# Mutating a minibinder against ribosomal protein bL28

The target is large ribosomal subunit protein bL28.

Target sequence: MSRVCELTGKGVQTGNNVSHANNKTKRRFLPNLCQVTLISDALGQRFRLRVSAAALRSVEHRGGLDAFLLKSGENELSMRARLLRRQIAKKTAEAA

Starting binder: SPYSPEEREEYRQLVQLARNSLAMDQREVARHGGANAKMKRHIRALLKDVRQLRRNAKKAFGDGEPELMREIDQIIRDVEALLRQ

The predicted pose of the binder on its target:
């Protein structure tokens, strides 16, 4: 079972609650994955996605799933998000 | 579990996304009367992602989802055929 954000593809990072003295392991926060339903207005569809809290905040800040995907760089998106963006971009271009 | 209902549903959604994207590319190429260079770049990007989807599905399910794998393989063939137009 995948433990990655379905929008950004970022995996679970090891969050260390204990570290060795002078250790070289960097402490990282685990991404909080929220299961949410996001709506694509361009496609008229709902998608159930596991997303990081950071990605969800970006979606909300940018005004929704479509805007988030279209404004994201290709290297910032998971394969699933790239497939979804492709459809949204084409649908948006057809309406214009 | 390699056959969890949740994981199977996730891949079905991915396959549906790929099919939808292929259908949109097919309609655009038909409307245009062929694929120009911009269209072909998008179609190649789709092909790359669907090939990765196939690899991911094979790792997730092995031989346990032959219908799913056949659907992915057909999408790949259809995308390849579209690039030849």
């Amino acid at each position: 079972m995948s433990r990655v954000c379905e929008l950004t593809g970022k995996g679970v990072q090891t969050g260390n609650n204990v570290s060795h003295a002078n250790n070289k392991t960097k402490r990282r926060f685990l991404p909080n994955l929220c299961q949410v339903t996001l709506i694509s207005d361009a496609l008229g569809q709902r998608f159930r996605l596991r997303v990081s809290a950071a990605a969800l905040r970006s979606v909300e800040h940018r005004g929704g799933l479509d805007a988030f995907l279209l404004k994201s760089g290709e290297n910032e998106l998971s394969m699933r998000a790239r497939l979804l963006r492709r459809q949204i971009a084409k649908k948006t271009a057809e309406a214009a | 579990s390699p056959y969890s209902p949740e994981e199977r549903e996730e891949y079905r959604q991915l396959v549906q996304l790929a099919r939808n994207s292929l259908a949109m590319d097919q309609r655009e190429v038909a409307r245009h009367g062929g694929a120009n260079a911009k269209m072909k770049r998008h179609i190649r990007a789709l092909l790359k992602d669907v090939r990765q989807l196939r690899r991911n599905a094979k790792k997730a399910f092995g031989d346990g989802e032959p219908e799913l794998m056949r659907e992915i393989d057909q999408i790949i063939r259809d995308v390849e055929a579209l690039l030849r137009q």

All structures and outcomes here are a model's predictions, unverified by experiment.

## D49H

Q: What does D49H do in the binder's second helix?

A: It is predicted to be strongly deleterious. D49 rests against target M79 and forms a salt bridge with R82, whereas the mutant cannot be docked reliably. Losing the negative charge is a likely cause. The starting design remains the current lead.

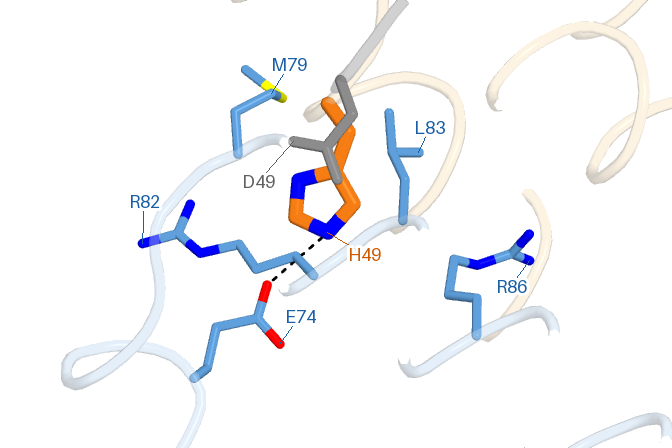
D49H, with the old side chain gray, the new one orange, and target E74, M79, R82, L83 and R86 blue. These views use one predicted model apiece and draw its polar contacts as dashes; a bond that most other predictions lack is treated as absent in the text.

## L46K

Q: How does L46K fare, one turn away?

A: Predicted affinity is far lower. L46 lies against target R86, so lysine probably brings like charges together. The model finds no convincing complex.

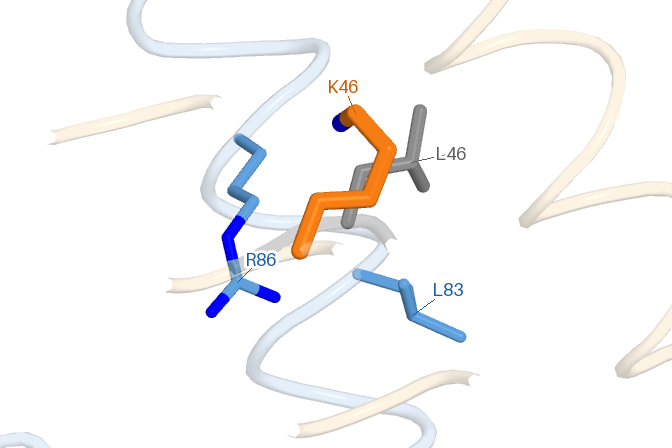
L46K beside target L83 and R86.

## M24K, R31H, L53I and N56M

Q: What happens with M24K, R31H, L53I and N56M together?

A: Computed binding drops sharply, and the binder's placement becomes uncertain. Originally, M24 touches target K90 and L53 touches target M79. The new lysine may repel K90, but its effect is not isolated.

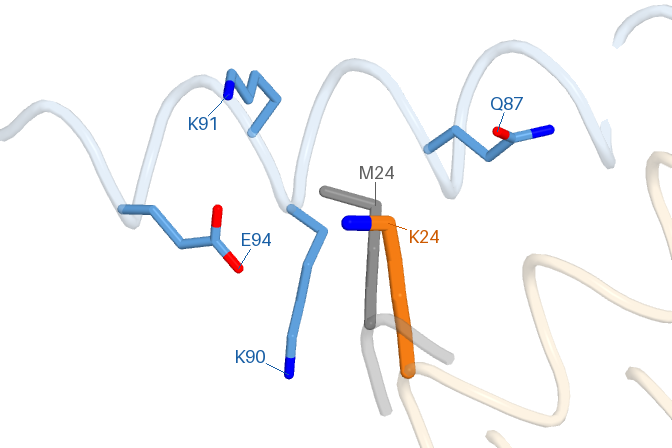
M24K near target Q87, K90, K91 and E94.

## A18V, H42A, Q52E and G64S

Q: What about A18V, H42A, Q52E and G64S?

A: This candidate is predicted to strengthen binding and becomes the current lead. Where Q52 only grazes target M79, E52 settles against it and pairs with R82. V18 reaches target L83, and the A42 backbone hydrogen-bonds to target R86, while loop residue S64 makes no lasting contact. Charge pairing and hydrophobic packing may both contribute.

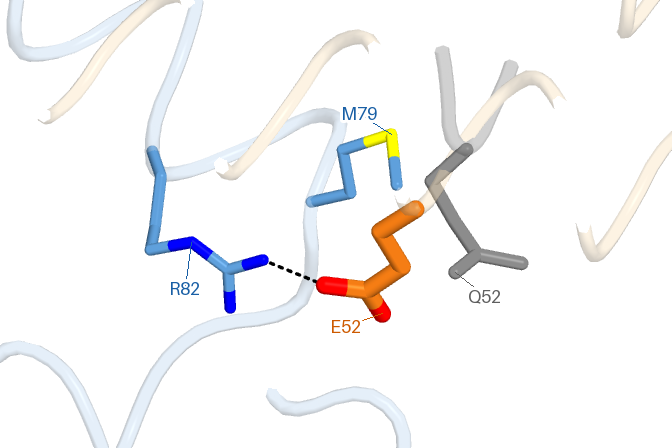
Q52E with target M79 and R82.

## L14S, D25E, E28D and R31M

Q: How does the first helix respond to L14S, D25E, E28D and R31M?

A: Predicted affinity is lower. The swapped acids keep their salt bridges to target K90, and binder position 31 stays unengaged. S14 hydrogen-bonds to target R80, which may be a poor trade for leucine's packing there.

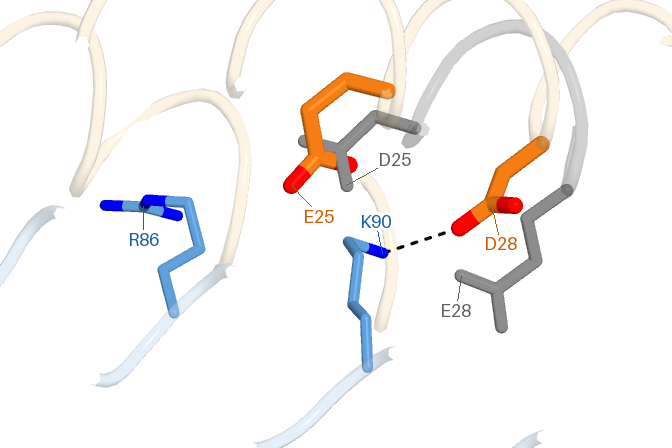
D25E and E28D with target R86 and K90.

## E10Q

Q: Does E10Q, which removes a first-helix charge, change anything?

A: It is predicted to be neutral and is not kept. The salt bridge to target R50 goes, but so does an unfavorable approach to target E6. These effects may cancel.

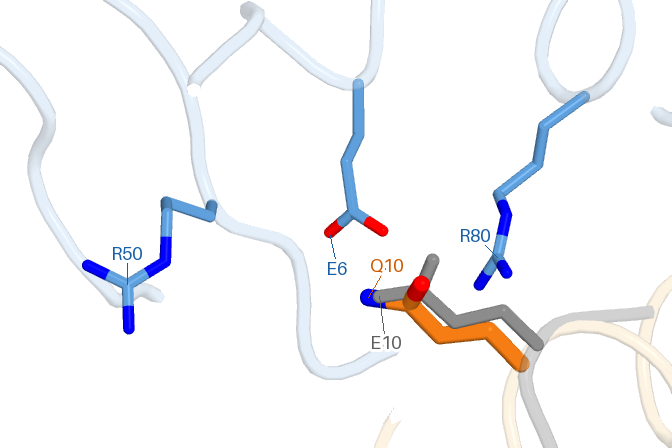
E10Q among target E6, R50 and R80.

## Q13E, L17Y, M24S and D25E

Q: What follows from Q13E, L17Y, M24S and D25E?

A: Computed binding falls steeply. E13 gains a salt bridge to target R80, and Y17 spreads across target F47, R80, L83 and L84. However, S24 gives up most of methionine's contact with target Q87 and K90. That loss, or the ring's bulk, could outweigh the gains.

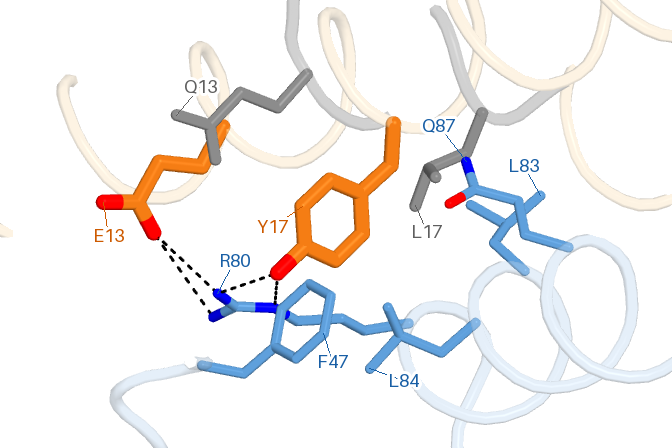
L17Y and Q13E with target F47, R80, L83, L84 and Q87.

## L46F

Q: What does an aromatic ring do in the second helix, with L46F?

A: It is predicted to be beneficial and joins the current lead. F46 keeps leucine's contact with target R86 and extends to L83, suggesting that it fills this hydrophobic patch better. Binder L14 also reaches target L83, and binder L17 meets target F47.

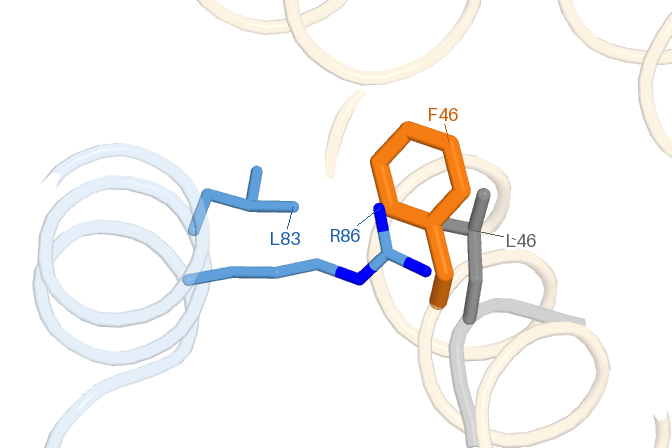
L46F beside target L83 and R86.

## P2E, Q13E, L14S and L53F

Q: How do P2E, Q13E, L14S and L53F combine?

A: They are predicted to weaken binding greatly. E13 exchanges contacts with target F47 and the R46 backbone for a salt bridge to R80. S14 loses leucine's packing against target R80 and L83, a plausible cost. F53 still meets target M79, and E2 has no stable partner on the target.

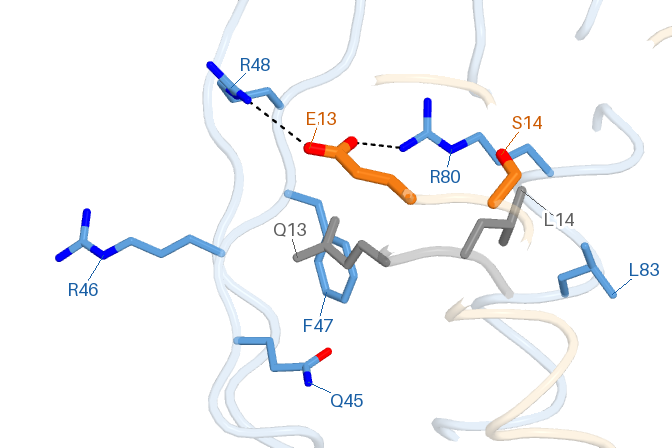
Q13E and L14S near target R46, F47, R80 and L83.

## L14Y, M24D, F46L and L53F

Q: What is the effect of L14Y, M24D, F46L and L53F?

A: Predicted affinity is much lower. Binder positions 14 and 46 let go of target L83, while D24 loses contact with target E94 and hydrogen-bonds to Q87. Undoing L46F probably explains part of the decline.

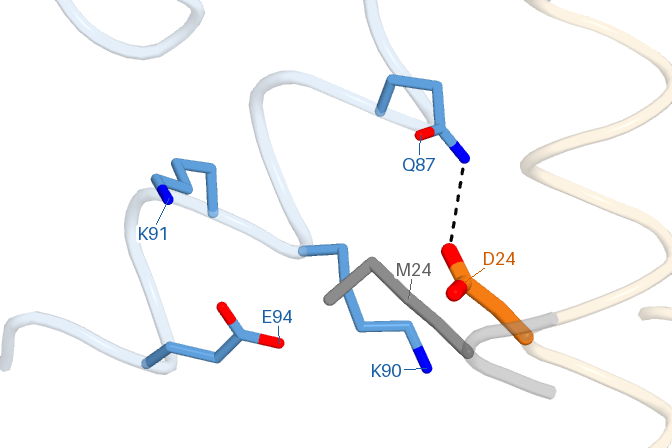
M24D with target Q87, K90, K91 and E94.

## K58R

Q: What about K58R in the second helix?

A: Computed binding is essentially unchanged, and the current lead stands. Neither side chain engages the target consistently, and the charge is the same.

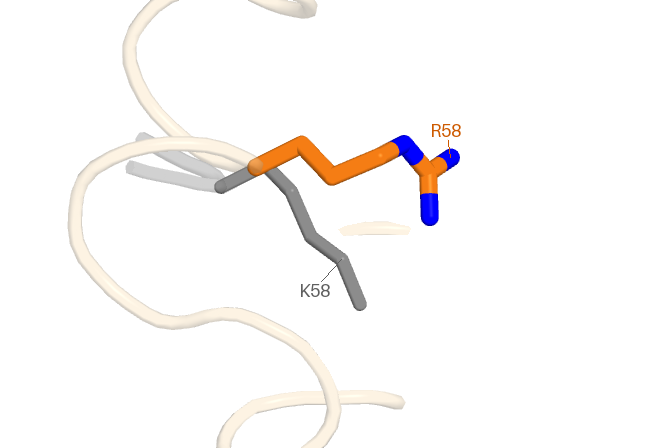
K58R, with no target residue close enough to show.

## N56D

Q: How does N56D fare on the same helix?

A: Computed binding goes up, making this candidate the current lead. Asparagine merely brushes target M79, whereas aspartate sits against it and forms a salt bridge with R80. Binder Y11 also engages that arginine, although binder E28 loses its bridge to target K90. The added charge appears to suit this basic surface.

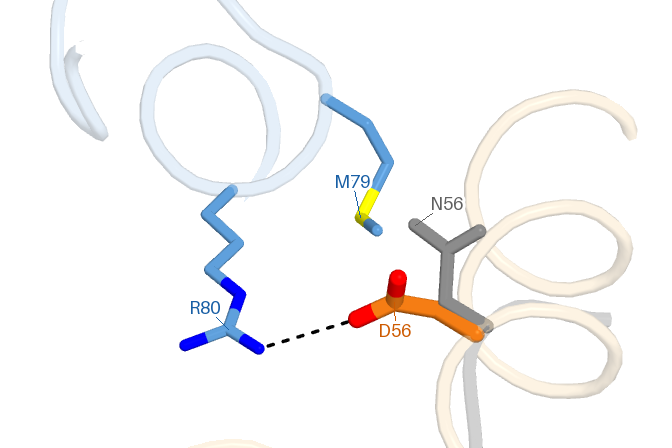
N56D with target M79 and R80.

## E10Q, L17F, M24W and E52D

Q: What do E10Q, L17F, M24W and E52D do together?

A: The set is predicted to be highly deleterious. Q10 loses the salt bridge to target R50, and F17 loses contact with target Q87, though W24 adds a hydrogen bond to target E94. D52 no longer pairs with target R82, perhaps because aspartate is too short.

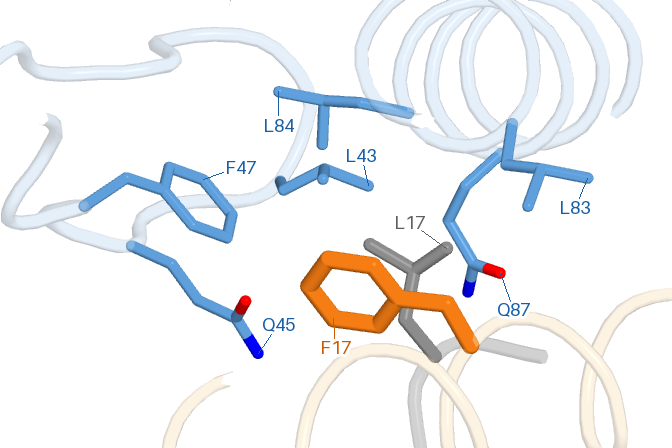
L17F among target L43, Q45, F47, L83, L84 and Q87.

## E52Q

Q: What happens when E52Q alone restores the starting residue?

A: Predicted affinity plunges. Glutamine still lies against target M79 but loses the salt bridge to R82, and binder Y11 parts from target R80. Since the old and new side chains are similar in size, charge is the likely difference.

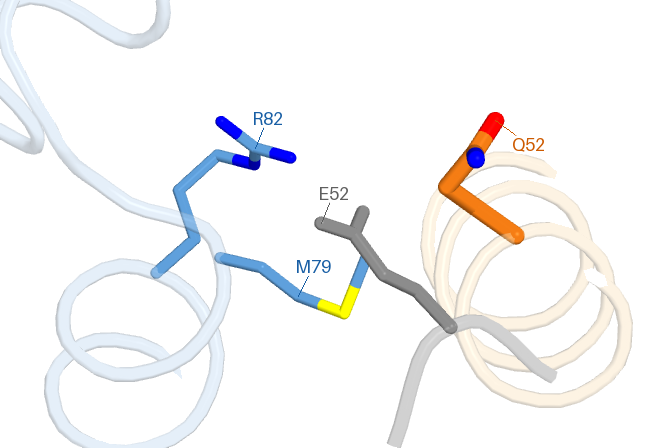
E52Q with target M79 and R82.

## L17F

Q: And L17F by itself?

A: It is predicted to weaken binding. The ring retains leucine's contacts with target F47, L84 and Q87 and adds L43. Yet binder Y11 and Q13 lose their hydrogen bonds to target R80 and R46, respectively, so the extra bulk may shift the first helix.

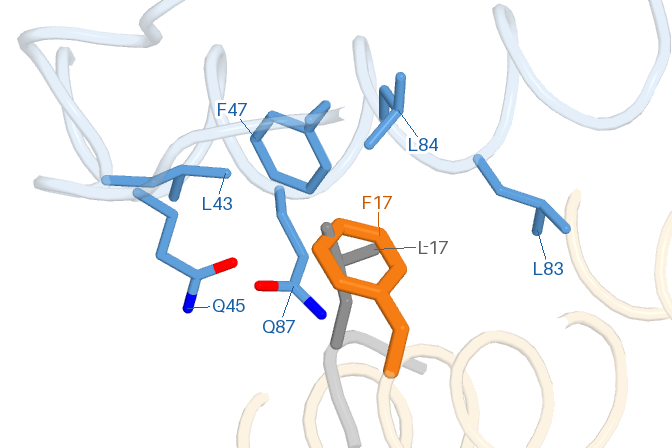
L17F near target L43, F47, L84 and Q87.

## E10Y, S21L, F46L and E71Q

Q: How does a candidate with E10Y, S21L, F46L and E71Q compare?

A: Computed binding is far weaker. Y10 loses the salt bridge to target R50, and L21 replaces serine's hydrogen bonds to target R86 and Q87 with packing. L46 scarcely reaches target L83 and R86. Any of these could contribute, while binder Q71 stays off the interface.

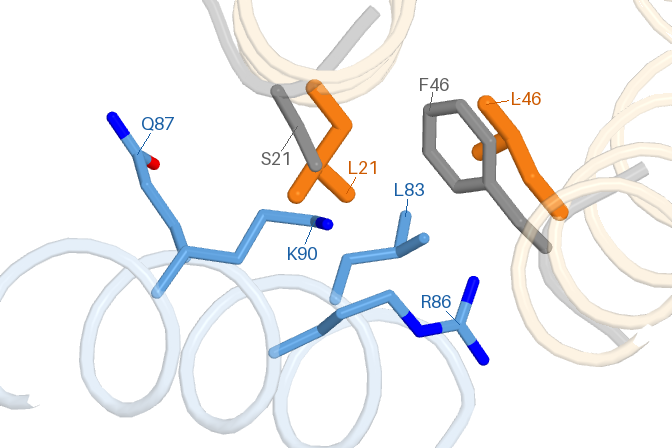
S21L and F46L with target L83, R86, Q87 and K90.

## D25Q, D49L, E52I and L53A

Q: What comes of D25Q, D49L, E52I and L53A?

A: By the model, this candidate is much less likely to bind, and no dependable arrangement emerges. It removes acids that pair with target R82, R86 and K90, and trims a leucine that covers target M79 and L83. The lost charge pairing probably matters, as the single mutations at 49 and 52 suggest.

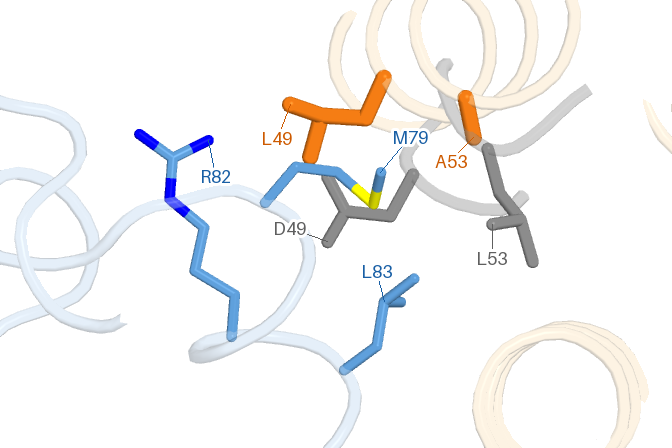
D49L and L53A with target M79, R82 and L83.

## The final design

The best design carries A18V, H42A, L46F, Q52E, N56D and G64S. Its predicted binding is far stronger than the starting design's, and the model is confident in its interface.

Final binder: SPYSPEEREEYRQLVQLVRNSLAMDQREVARHGGANAKMKRAIRAFLKDVRELRRDAKKAFGDSEPELMREIDQIIRDVEALLRQ

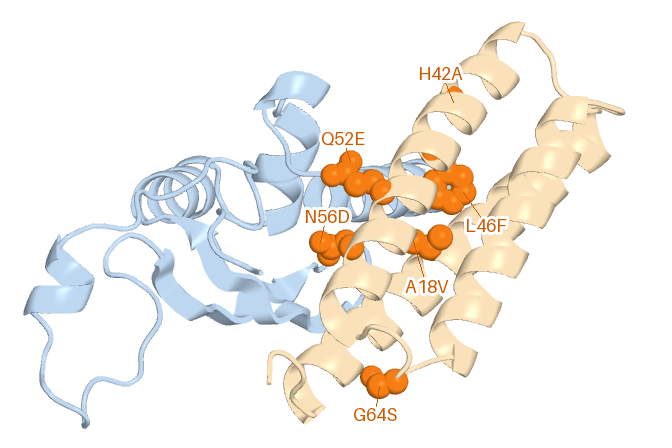
The final complex, with the target pale blue, the binder pale orange and the mutated side chains as orange spheres.

## What this target wants

The predictions favor acidic side chains arranged around a hydrophobic center. Binder D49 and E52 pair with target R82, binder D56 with target R80, and binder D25 with target R86 and K90. Single mutations support the acids at 49, 52 and 56, whereas the charge at 10 appears dispensable.

In the center, binder L14, L17, V18, F46 and L53 cover target F47, M79, L83 and L84. The model prefers phenylalanine to leucine at 46, but the reverse at 17. Around them, binder Y11, Q13 and S21 supply hydrogen bonds, and M24 lies along target K90 and E94.

The predictions argue against lysine at 46 and against removing the charge at 49 or 52. Serine at 14 and polar residues at 24 also look risky, though that evidence comes only from combined mutations.